Antibody Fv designs against a Lachnospiraceae thioredoxin-like protein

A lysine at the end of a strand, just before a short turn, stood out in the site addressed on this target, a thioredoxin-like protein from Lachnospiraceae. Every structure and binding outcome described here was computed, and none was measured.

Target sequence: MQVTLIVLFAHWCPKCNMMMPVVDEIEEVYKEQLEVVRIDIEKETEIAKDYSIQIVPTFVIMKQGNEVMRMAGIIGEEILKKRIETVIGK

Starting antibody: VH: EVQLLESGGGLVQPGGSLRLSCAASGFTIRRYNMNWVRQAPGKGLEWVSSISEFTDTTYYADSLKGRFTISRDNSKNTLYLQMNSLRAEDTAVYYCARLDFSRGSIWGQGTLVTVSS VL: QSVLTQPPSASGTPGQRVTISCTGTSSNIGDDNPVSWYQQLPGTAPKLLIYGDSNRASGVPNRFSGSKSGTSASLAISGLRSEDFADYYCGTLDDSKDSTVFGGGTRLEIK

Structure prediction before any mutation:
Amino acid sequence: MQVTLIVLFAHWCPKCNMMMPVVDEIEEVYKEQLEVVRIDIEKETEIAKDYSIQIVPTFVIMKQGNEVMRMAGIIGEEILKKRIETVIGK
Amino acid sequence: EVQLLESGGGLVQPGGSLRLSCAASGFTIRRYNMNWVRQAPGKGLEWVSSISEFTDTTYYADSLKGRFTISRDNSKNTLYLQMNSLRAEDTAVYYCARLDFSRGSIWGQGTLVTVSS
Amino acid sequence: QSVLTQPPSASGTPGQRVTISCTGTSSNIGDDNPVSWYQQLPGTAPKLLIYGDSNRASGVPNRFSGSKSGTSASLAISGLRSEDFADYYCGTLDDSKDSTVFGGGTRLEIK
Repeated sequence: MQVTLIVLFAHWCPKCNMMMPVVDEIEEVYKEQLEVVRIDIEKETEIAKDYSIQIVPTFVIMKQGNEVMRMAGIIGEEILKKRIETVIGK
Repeated sequence: EVQLLESGGGLVQPGGSLRLSCAASGFTIRRYNMNWVRQAPGKGLEWVSSISEFTDTTYYADSLKGRFTISRDNSKNTLYLQMNSLRAEDTAVYYCARLDFSRGSIWGQGTLVTVSS
Repeated sequence: QSVLTQPPSASGTPGQRVTISCTGTSSNIGDDNPVSWYQQLPGTAPKLLIYGDSNRASGVPNRFSGSKSGTSASLAISGLRSEDFADYYCGTLDDSKDSTVFGGGTRLEIK
């Protein structure tokens, strides 16, 4: 099963900067089961509109190109890991 | 004014090949999970294939066994289905669809493929 | 045989309420995957009615509603009208097959 974590962020966003080390760790830990896509909403403005992004960072978990879960703001590492594990079946 | 318009259907003999096209307008196909869904005469909907947004990961129904290939050309905003080794049971209306079970779906009007000697 | 099971037919009288079931498994509806419902009028392409379990598509009257519980989803149609004669399909993801799955369809007749 292909699971994708989409991280919508902006470079001016302090909360995004705080979360990126957490995202980097998750990407390494789950590299065999999870693909991480980082989207700069200032460069990809149409994607931000398509996902109705109101807050950054926003985390969208996709299964087979379909959104199944969404979270925003500062998320604890263990909480984010548990959400991801729920989707990938762990 | 989002639209999907399929083309390329027609009559083909068993063992033949056909390429379906789906022209998208009003949105950028790269940013969506794009699908082919077929419906044999008098039967229900059968998912055929999808290609994921951003990653271009492809998925296929098990029954196709490598005979069909989904692809897209983002510069033409067009989705394709290459169908090889066609069989009578592939006779159906083929729909192009933007499917997202959380955000919504758009369907084309379909193109008929008839596989017959 | 479809992975999602729907009754092959349903019927009701004008003004009544009907419910169409969609029974899945733990690998699709039971894995909390979002469910959509489609209406297909005779000779036409499918049209979205419900997405994300319970959200109505633009232009769909509020007499159409969706719900999901456990491994099953349900489409309810109240205030039945003759134009509701159609085939109805549920659709979702199946995690075990890495695929999209549809129900077998339900033909709704208005008596």

Numbering is sequential along each chain, and antibody residues are labelled heavy-chain or light-chain. In the starting model, the light chain gathered around that lysine, target Lys63, and its neighbour Gln64. The heavy chain reached from the turn to a target helix bearing Glu46, Ile47, Asp50 and Tyr51. Each mutant was made from the best design so far, called the parent sequence.

The first mutant combined light-chain Asp94Asn, Asp95Gln and Ser99Gln in CDR-L3. Light-chain Asp95 had touched target Met1 and formed a salt bridge with Lys63, while the other two made backbone hydrogen bonds to Gln64. When it came to these changes, predicted binding got far worse. No reliable pose emerged, so the loss of negative charge near the lysine was only a possible cause.

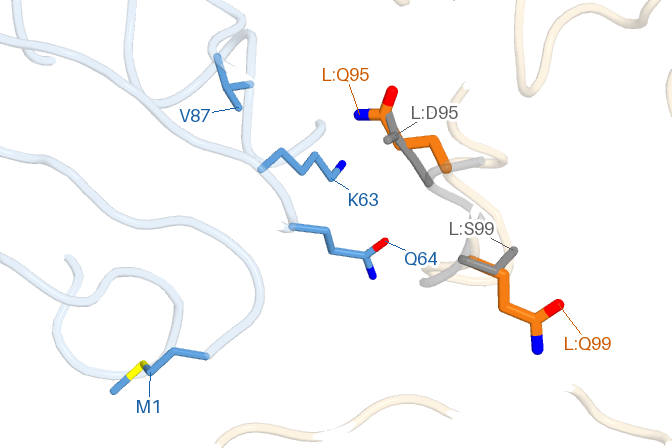
Light-chain Asp95Gln and Ser99Gln are shown with old side chains in gray, new ones in orange, and target Met1, Lys63 and Gln64 in blue. Throughout, dashed lines are the polar contacts of just the one model drawn; the text follows the consensus of the predictions, so the two can differ.

Heavy-chain Phe54Tyr added a hydroxyl to a CDR-H2 ring that lay against target Ile6, Ile47 and Tyr51. Incorporating it left predicted affinity about the same, and it was not kept. The tyrosine rested on target Val37, Ile39 and Glu44 and hydrogen-bonded to Glu44, apparently trading one set of contacts for a comparable one.

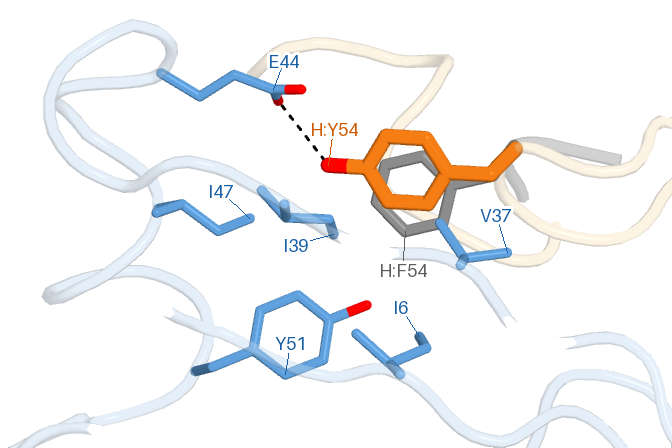
Heavy-chain Phe54Tyr is shown among target Ile6, Val37, Ile39, Glu44, Ile47 and Tyr51.

Heavy-chain Leu99Arg replaced a CDR-H3 residue that only grazed target Asn66. Modelled binding showed a loss relative to the parent sequence. The mutant could not be placed with confidence, and so faint an original contact did not explain the result.

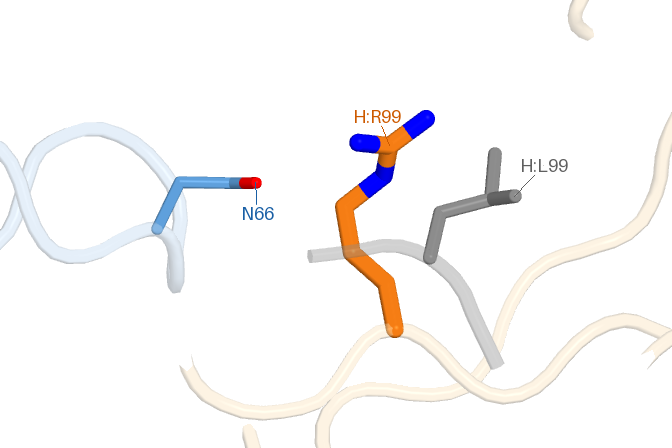
Heavy-chain Leu99Arg is laid onto the parent's pose beside target Asn66.

Heavy-chain Glu53Ile and Phe101Ile came with light-chain Asp95Tyr. The old residues had supplied, respectively, a hydrogen bond to target Tyr51, a backbone hydrogen bond to Asn66 and the salt bridge with Lys63. This mutant was predicted to be far less able to bind. Its pose was uncertain. Removing polar partners may have hurt, but no single change could be blamed.

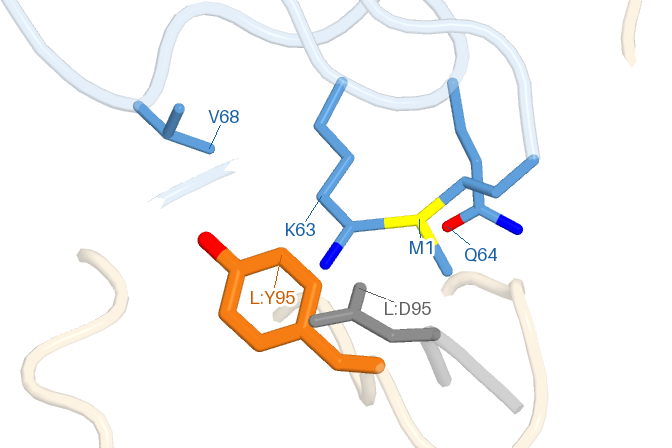
Light-chain Asp95Tyr is shown with target Met1, Lys63, Gln64 and Val68.

Heavy-chain Tyr59His and light-chain Leu93Ile altered residues at the target's turn, where the tyrosine had touched Gln64 and the leucine Lys63, Gln64 and Asn66. In a word, the prediction was better, and this became the parent sequence. The histidine lay against target Gln2, and the isoleucine against Lys63. Elsewhere, heavy-chain Ser52 gained a hydrogen bond to target Gln2 and heavy-chain Glu53 reached target Met62, although some other contacts lapsed. The pair may have helped by letting the interface settle differently.

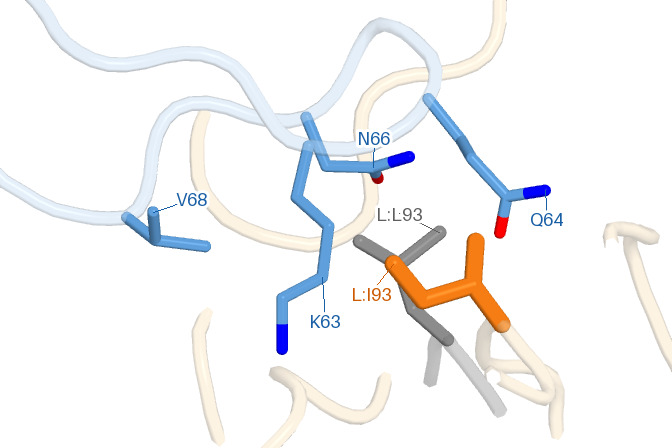
Light-chain Leu93Ile is shown with target Lys63, Gln64, Asn66 and Val68.

Light-chain Asp31Ser removed a CDR-L1 carboxylate that formed a salt bridge with target Lys63. Predicted binding stayed about where it was, and the aspartate was retained. Serine hardly reached the lysine, whose other light-chain partners perhaps made this bridge dispensable.

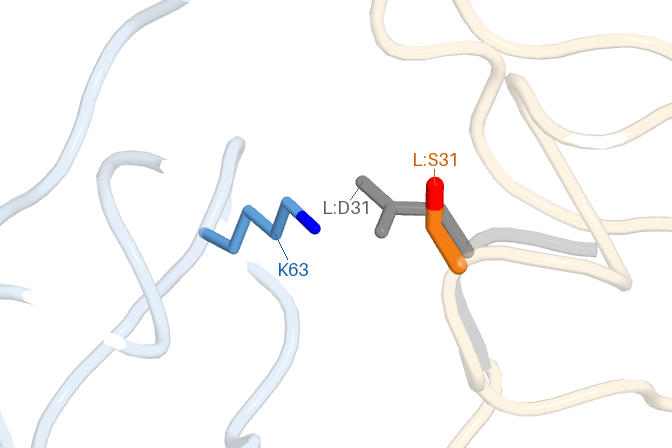
Light-chain Asp31Ser is shown beside target Lys63.

Heavy-chain Arg31Tyr changed a CDR-H1 residue that formed salt bridges with target Glu44 and Asp50, leaned on Glu46 and Ile47, and made a backbone hydrogen bond to Tyr51. Incorporating it boosted predicted affinity, and it was carried forward. The tyrosine kept the backbone bond, hydrogen-bonded to target Glu44 and lay across Glu44, Glu46, Ile47 and Asp50. A broad, rigid ring with a polar tip seemed to suit the start of this helix better than a flexible cation, despite the surrounding acids.

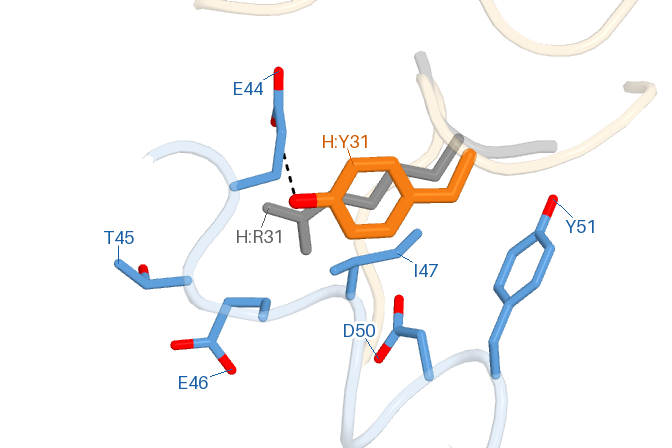
Heavy-chain Arg31Tyr is shown against target Glu44, Glu46, Ile47, Asp50 and Tyr51.

Heavy-chain Tyr31Phe removed that polar tip, alongside light-chain Ile93Gly and Asp94Asn, whose old side chains had rested on target Lys63 and brushed Gln64, respectively. The computed result was a loss of binding relative to the parent sequence. Phenylalanine preserved the packing but lacked the bond to target Glu44, while glycine gave up the Lys63 contact and asparagine still only brushed Gln64. Either missing contact could have contributed.

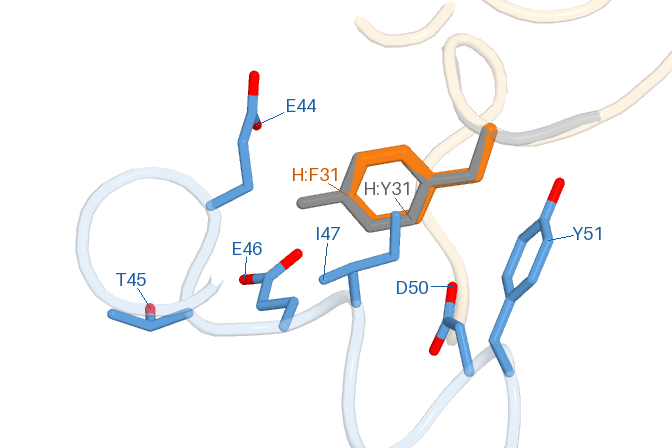
Heavy-chain Tyr31Phe is shown against target Glu44, Glu46, Ile47, Asp50 and Tyr51.

Heavy-chain Asn33Leu and His59Tyr were joined by light-chain Ser99Arg. The asparagine had touched target Gly65, the histidine had touched Gln2, and the serine had a backbone hydrogen bond to Gln64. The mutant was expected to be about as able to bind, and was not adopted. Leucine covered target Gln64 and Gly65, and tyrosine hydrogen-bonded to Gln64, which arginine scarcely reached. These gains plausibly offset the lost backbone bond and Gln2 contacts.

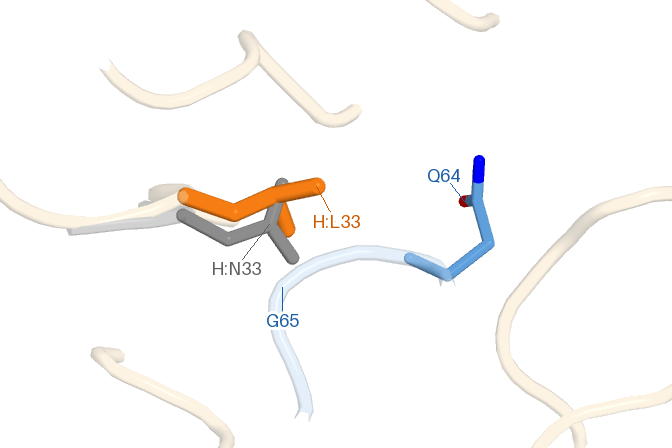
Heavy-chain Asn33Leu is shown beside target Gln64 and Gly65.

Heavy-chain Asn33Gly and His59Tyr, with light-chain Ile93Leu, replaced residues touching target Gly65, Gln2 and Lys63, respectively. Summed up in a word, predicted binding was worse. Tyrosine moved to target Gln64 and leucine met Lys63 and Asn66, but glycine nearly lost touch with Gly65. Undoing the earlier favorable pair, removing a side chain at the turn, or both could account for this.

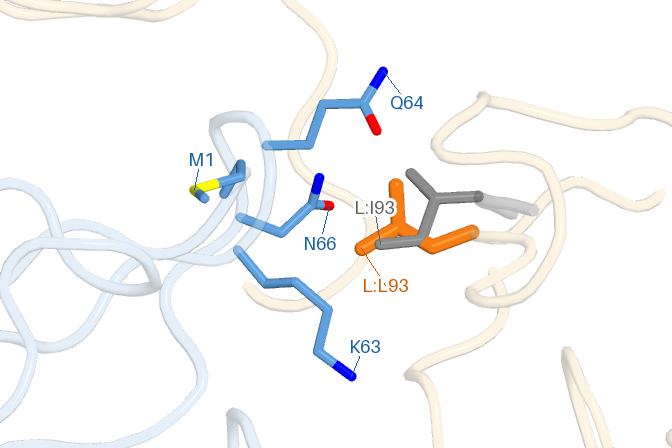
Light-chain Ile93Leu is shown with target Met1, Lys63, Gln64 and Asn66.

Heavy-chain Tyr31Arg and light-chain Ile93Leu restored starting residues where the ring had covered the target helix and the isoleucine had touched Lys63. With these changes, modelled binding got far worse. Arginine formed a salt bridge with target Glu44 and touched Ile47, but lost the ring's contacts with Glu46, Asp50 and Tyr51. Leucine added target Asn66. Thinner coverage of the helix was a likely cause, though the leucine's share was unresolved.

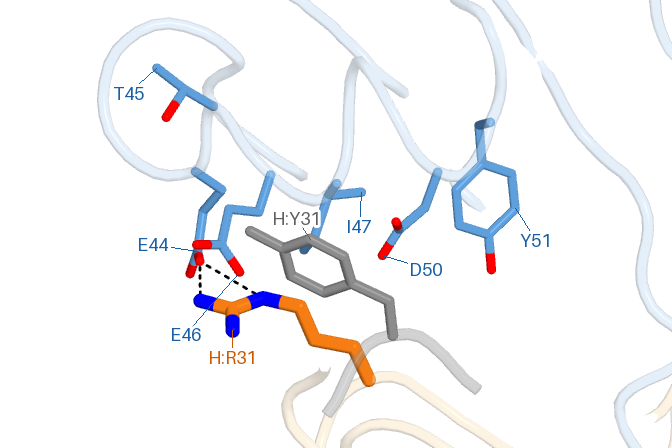
Heavy-chain Tyr31Arg is shown against target Glu44, Glu46, Ile47, Asp50 and Tyr51.

Heavy-chain Arg30Val and Tyr31Lys replaced a salt-bridge partner of target Glu44 and the same helix-covering ring. Incorporating them sharply reduced predicted affinity. Valine made no lasting contact, while lysine paired with target Glu44 and otherwise reached only Ile47. Positive charge again appeared a poor substitute for the ring, and losing the arginine may have added to the cost.

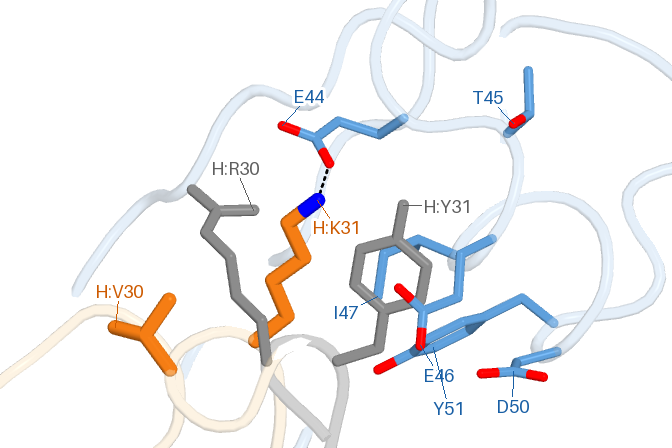
Heavy-chain Tyr31Lys and Arg30Val are shown with target Glu44, Glu46, Ile47, Asp50 and Tyr51.

Light-chain Asn33Asp put a charge on a CDR-L1 residue that hydrogen-bonded to target Lys63. Computed binding came out roughly level with the parent sequence, which was retained. The hydrogen bond became a salt bridge, whose added attraction may have been cancelled by the cost of stripping water from a carboxylate.

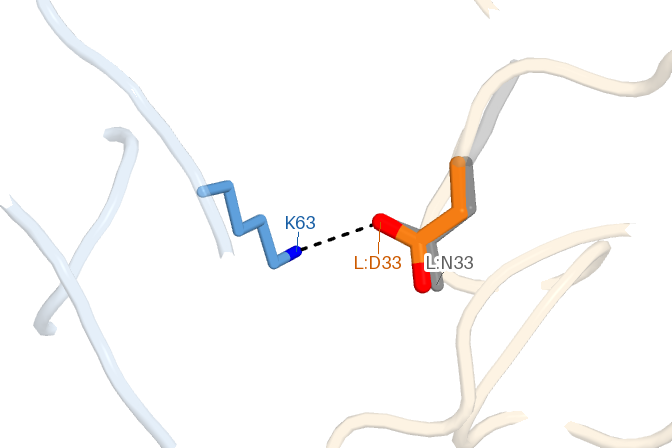
Light-chain Asn33Asp is shown beside target Lys63.

Light-chain Asp98Asn neutralized a CDR-L3 residue that lay against target Met1, hydrogen-bonded to its backbone and made a backbone bond to Gln64. The mutant was predicted to bind about as well, and was not kept. The Gln64 bond lapsed, but asparagine preserved the Met1 contacts, which apparently needed no charge.

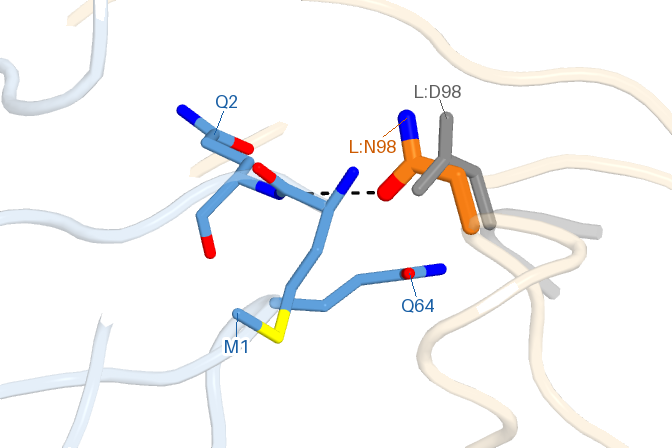
Light-chain Asp98Asn is shown with target Met1, Gln2 and Gln64.

Heavy-chain Tyr31Gln exchanged the ring lying across target Glu44, Glu46, Ile47 and Asp50 for an amide. The prediction, in a word, was worse. Glutamine kept the hydrogen bonds to target Glu44 and Tyr51 but packed only against Ile47, suggesting that the ring's broad surface mattered beyond hydrogen bonding.

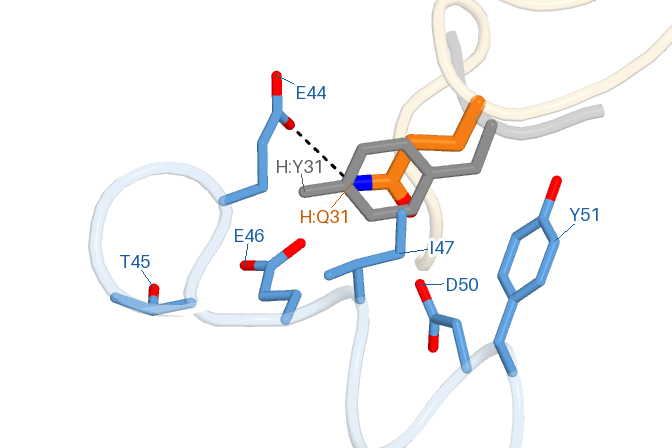
Heavy-chain Tyr31Gln is shown against target Glu44, Glu46, Ile47, Asp50 and Tyr51.

Heavy-chain Asn33Leu was paired with heavy-chain Asp100Asn. The old asparagine had touched target Gly65, and the CDR-H3 aspartate had rested on Asn66 and hydrogen-bonded to the Glu67 backbone. For this pair, predicted binding got worse. Leucine again covered target Gln64 and Gly65, while the new asparagine only skimmed Gly65 and Asn66. Since the leucine had appeared in a neutral mutant, the aspartate's loss was the likelier cause, though it was never tested alone.

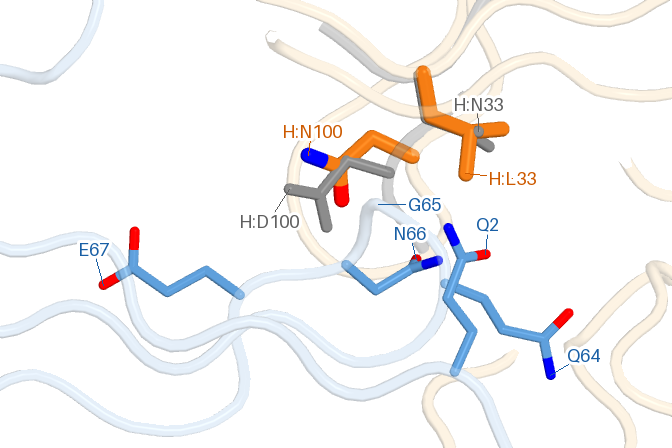
Heavy-chain Asn33Leu and Asp100Asn are shown with target Gln64, Gly65, Asn66 and Glu67.

Heavy-chain Ser52Glu and Gly104Lys came with light-chain Lys97Ser. Of the old residues, only the CDR-H2 serine had a steady contact, its hydrogen bond to target Gln2. Incorporating these changes raised predicted affinity, and all were kept. The glutamate lay against target Gln64 and Gly65, while the other two still made no lasting contact. Contacts with target Gln2 fell away, and the light chain gained packing on Lys63 and Asn66. A closer fit around the turn may have helped, but no change could be credited alone.

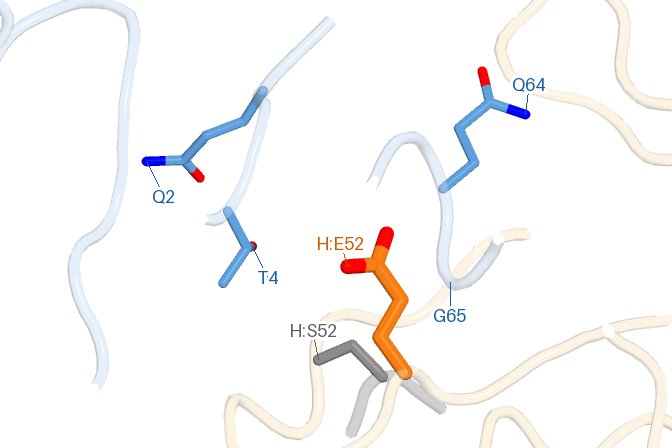
Heavy-chain Ser52Glu is shown with target Gln2, Thr4, Gln64 and Gly65.

That mutant was the best overall and was predicted to bind far better than the starting antibody, with a confidently modelled interface. It carried heavy-chain Arg31Tyr, Ser52Glu, Tyr59His and Gly104Lys, and light-chain Leu93Ile and Lys97Ser.

Final sequence: VH: EVQLLESGGGLVQPGGSLRLSCAASGFTIRYYNMNWVRQAPGKGLEWVSSIEEFTDTTHYADSLKGRFTISRDNSKNTLYLQMNSLRAEDTAVYYCARLDFSRKSIWGQGTLVTVSS VL: QSVLTQPPSASGTPGQRVTISCTGTSSNIGDDNPVSWYQQLPGTAPKLLIYGDSNRASGVPNRFSGSKSGTSASLAISGLRSEDFADYYCGTIDDSSDSTVFGGGTRLEIK

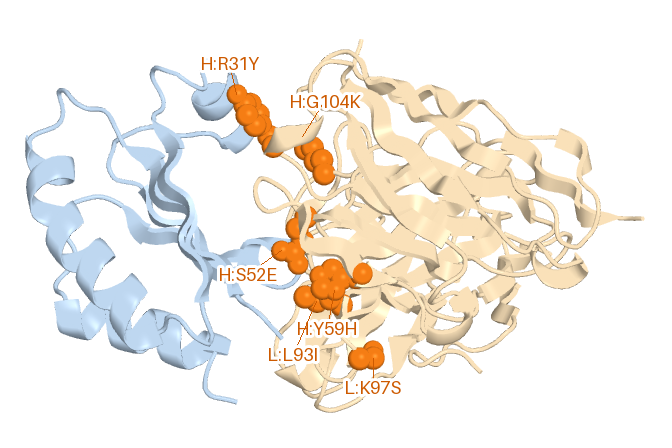
The whole final complex is shown with the target in pale blue, the antibody in pale orange and side chains that differ from the start as orange spheres.

The predictions most clearly favored tyrosine at heavy-chain position 31, covering the target helix and hydrogen-bonding to Glu44, which also paired with heavy-chain Arg30. Heavy-chain position 54 accepted either phenylalanine or tyrosine, with the retained phenylalanine ending on target Ile6, Val37, Ile39 and Ile47. Along target Lys63 to Glu67, the favored design used hydrogen bonds involving the backbone from heavy-chain Asp100, Phe101 and Ser102 and light-chain Ser99, packing from heavy-chain Glu52 and light-chain Ile93, and acidic partners for the lysine, including light-chain Asp95.

Single changes of charge at light-chain positions 31, 33 and 98 made little predicted difference. The models disfavored arginine or glutamine at heavy-chain position 31 and arginine at heavy-chain position 99. On the weaker evidence of combined changes, they also argued against lysine at heavy-chain position 31, glycine at heavy-chain position 33 or light-chain position 93, and replacing heavy-chain Asp100 or light-chain Asp95.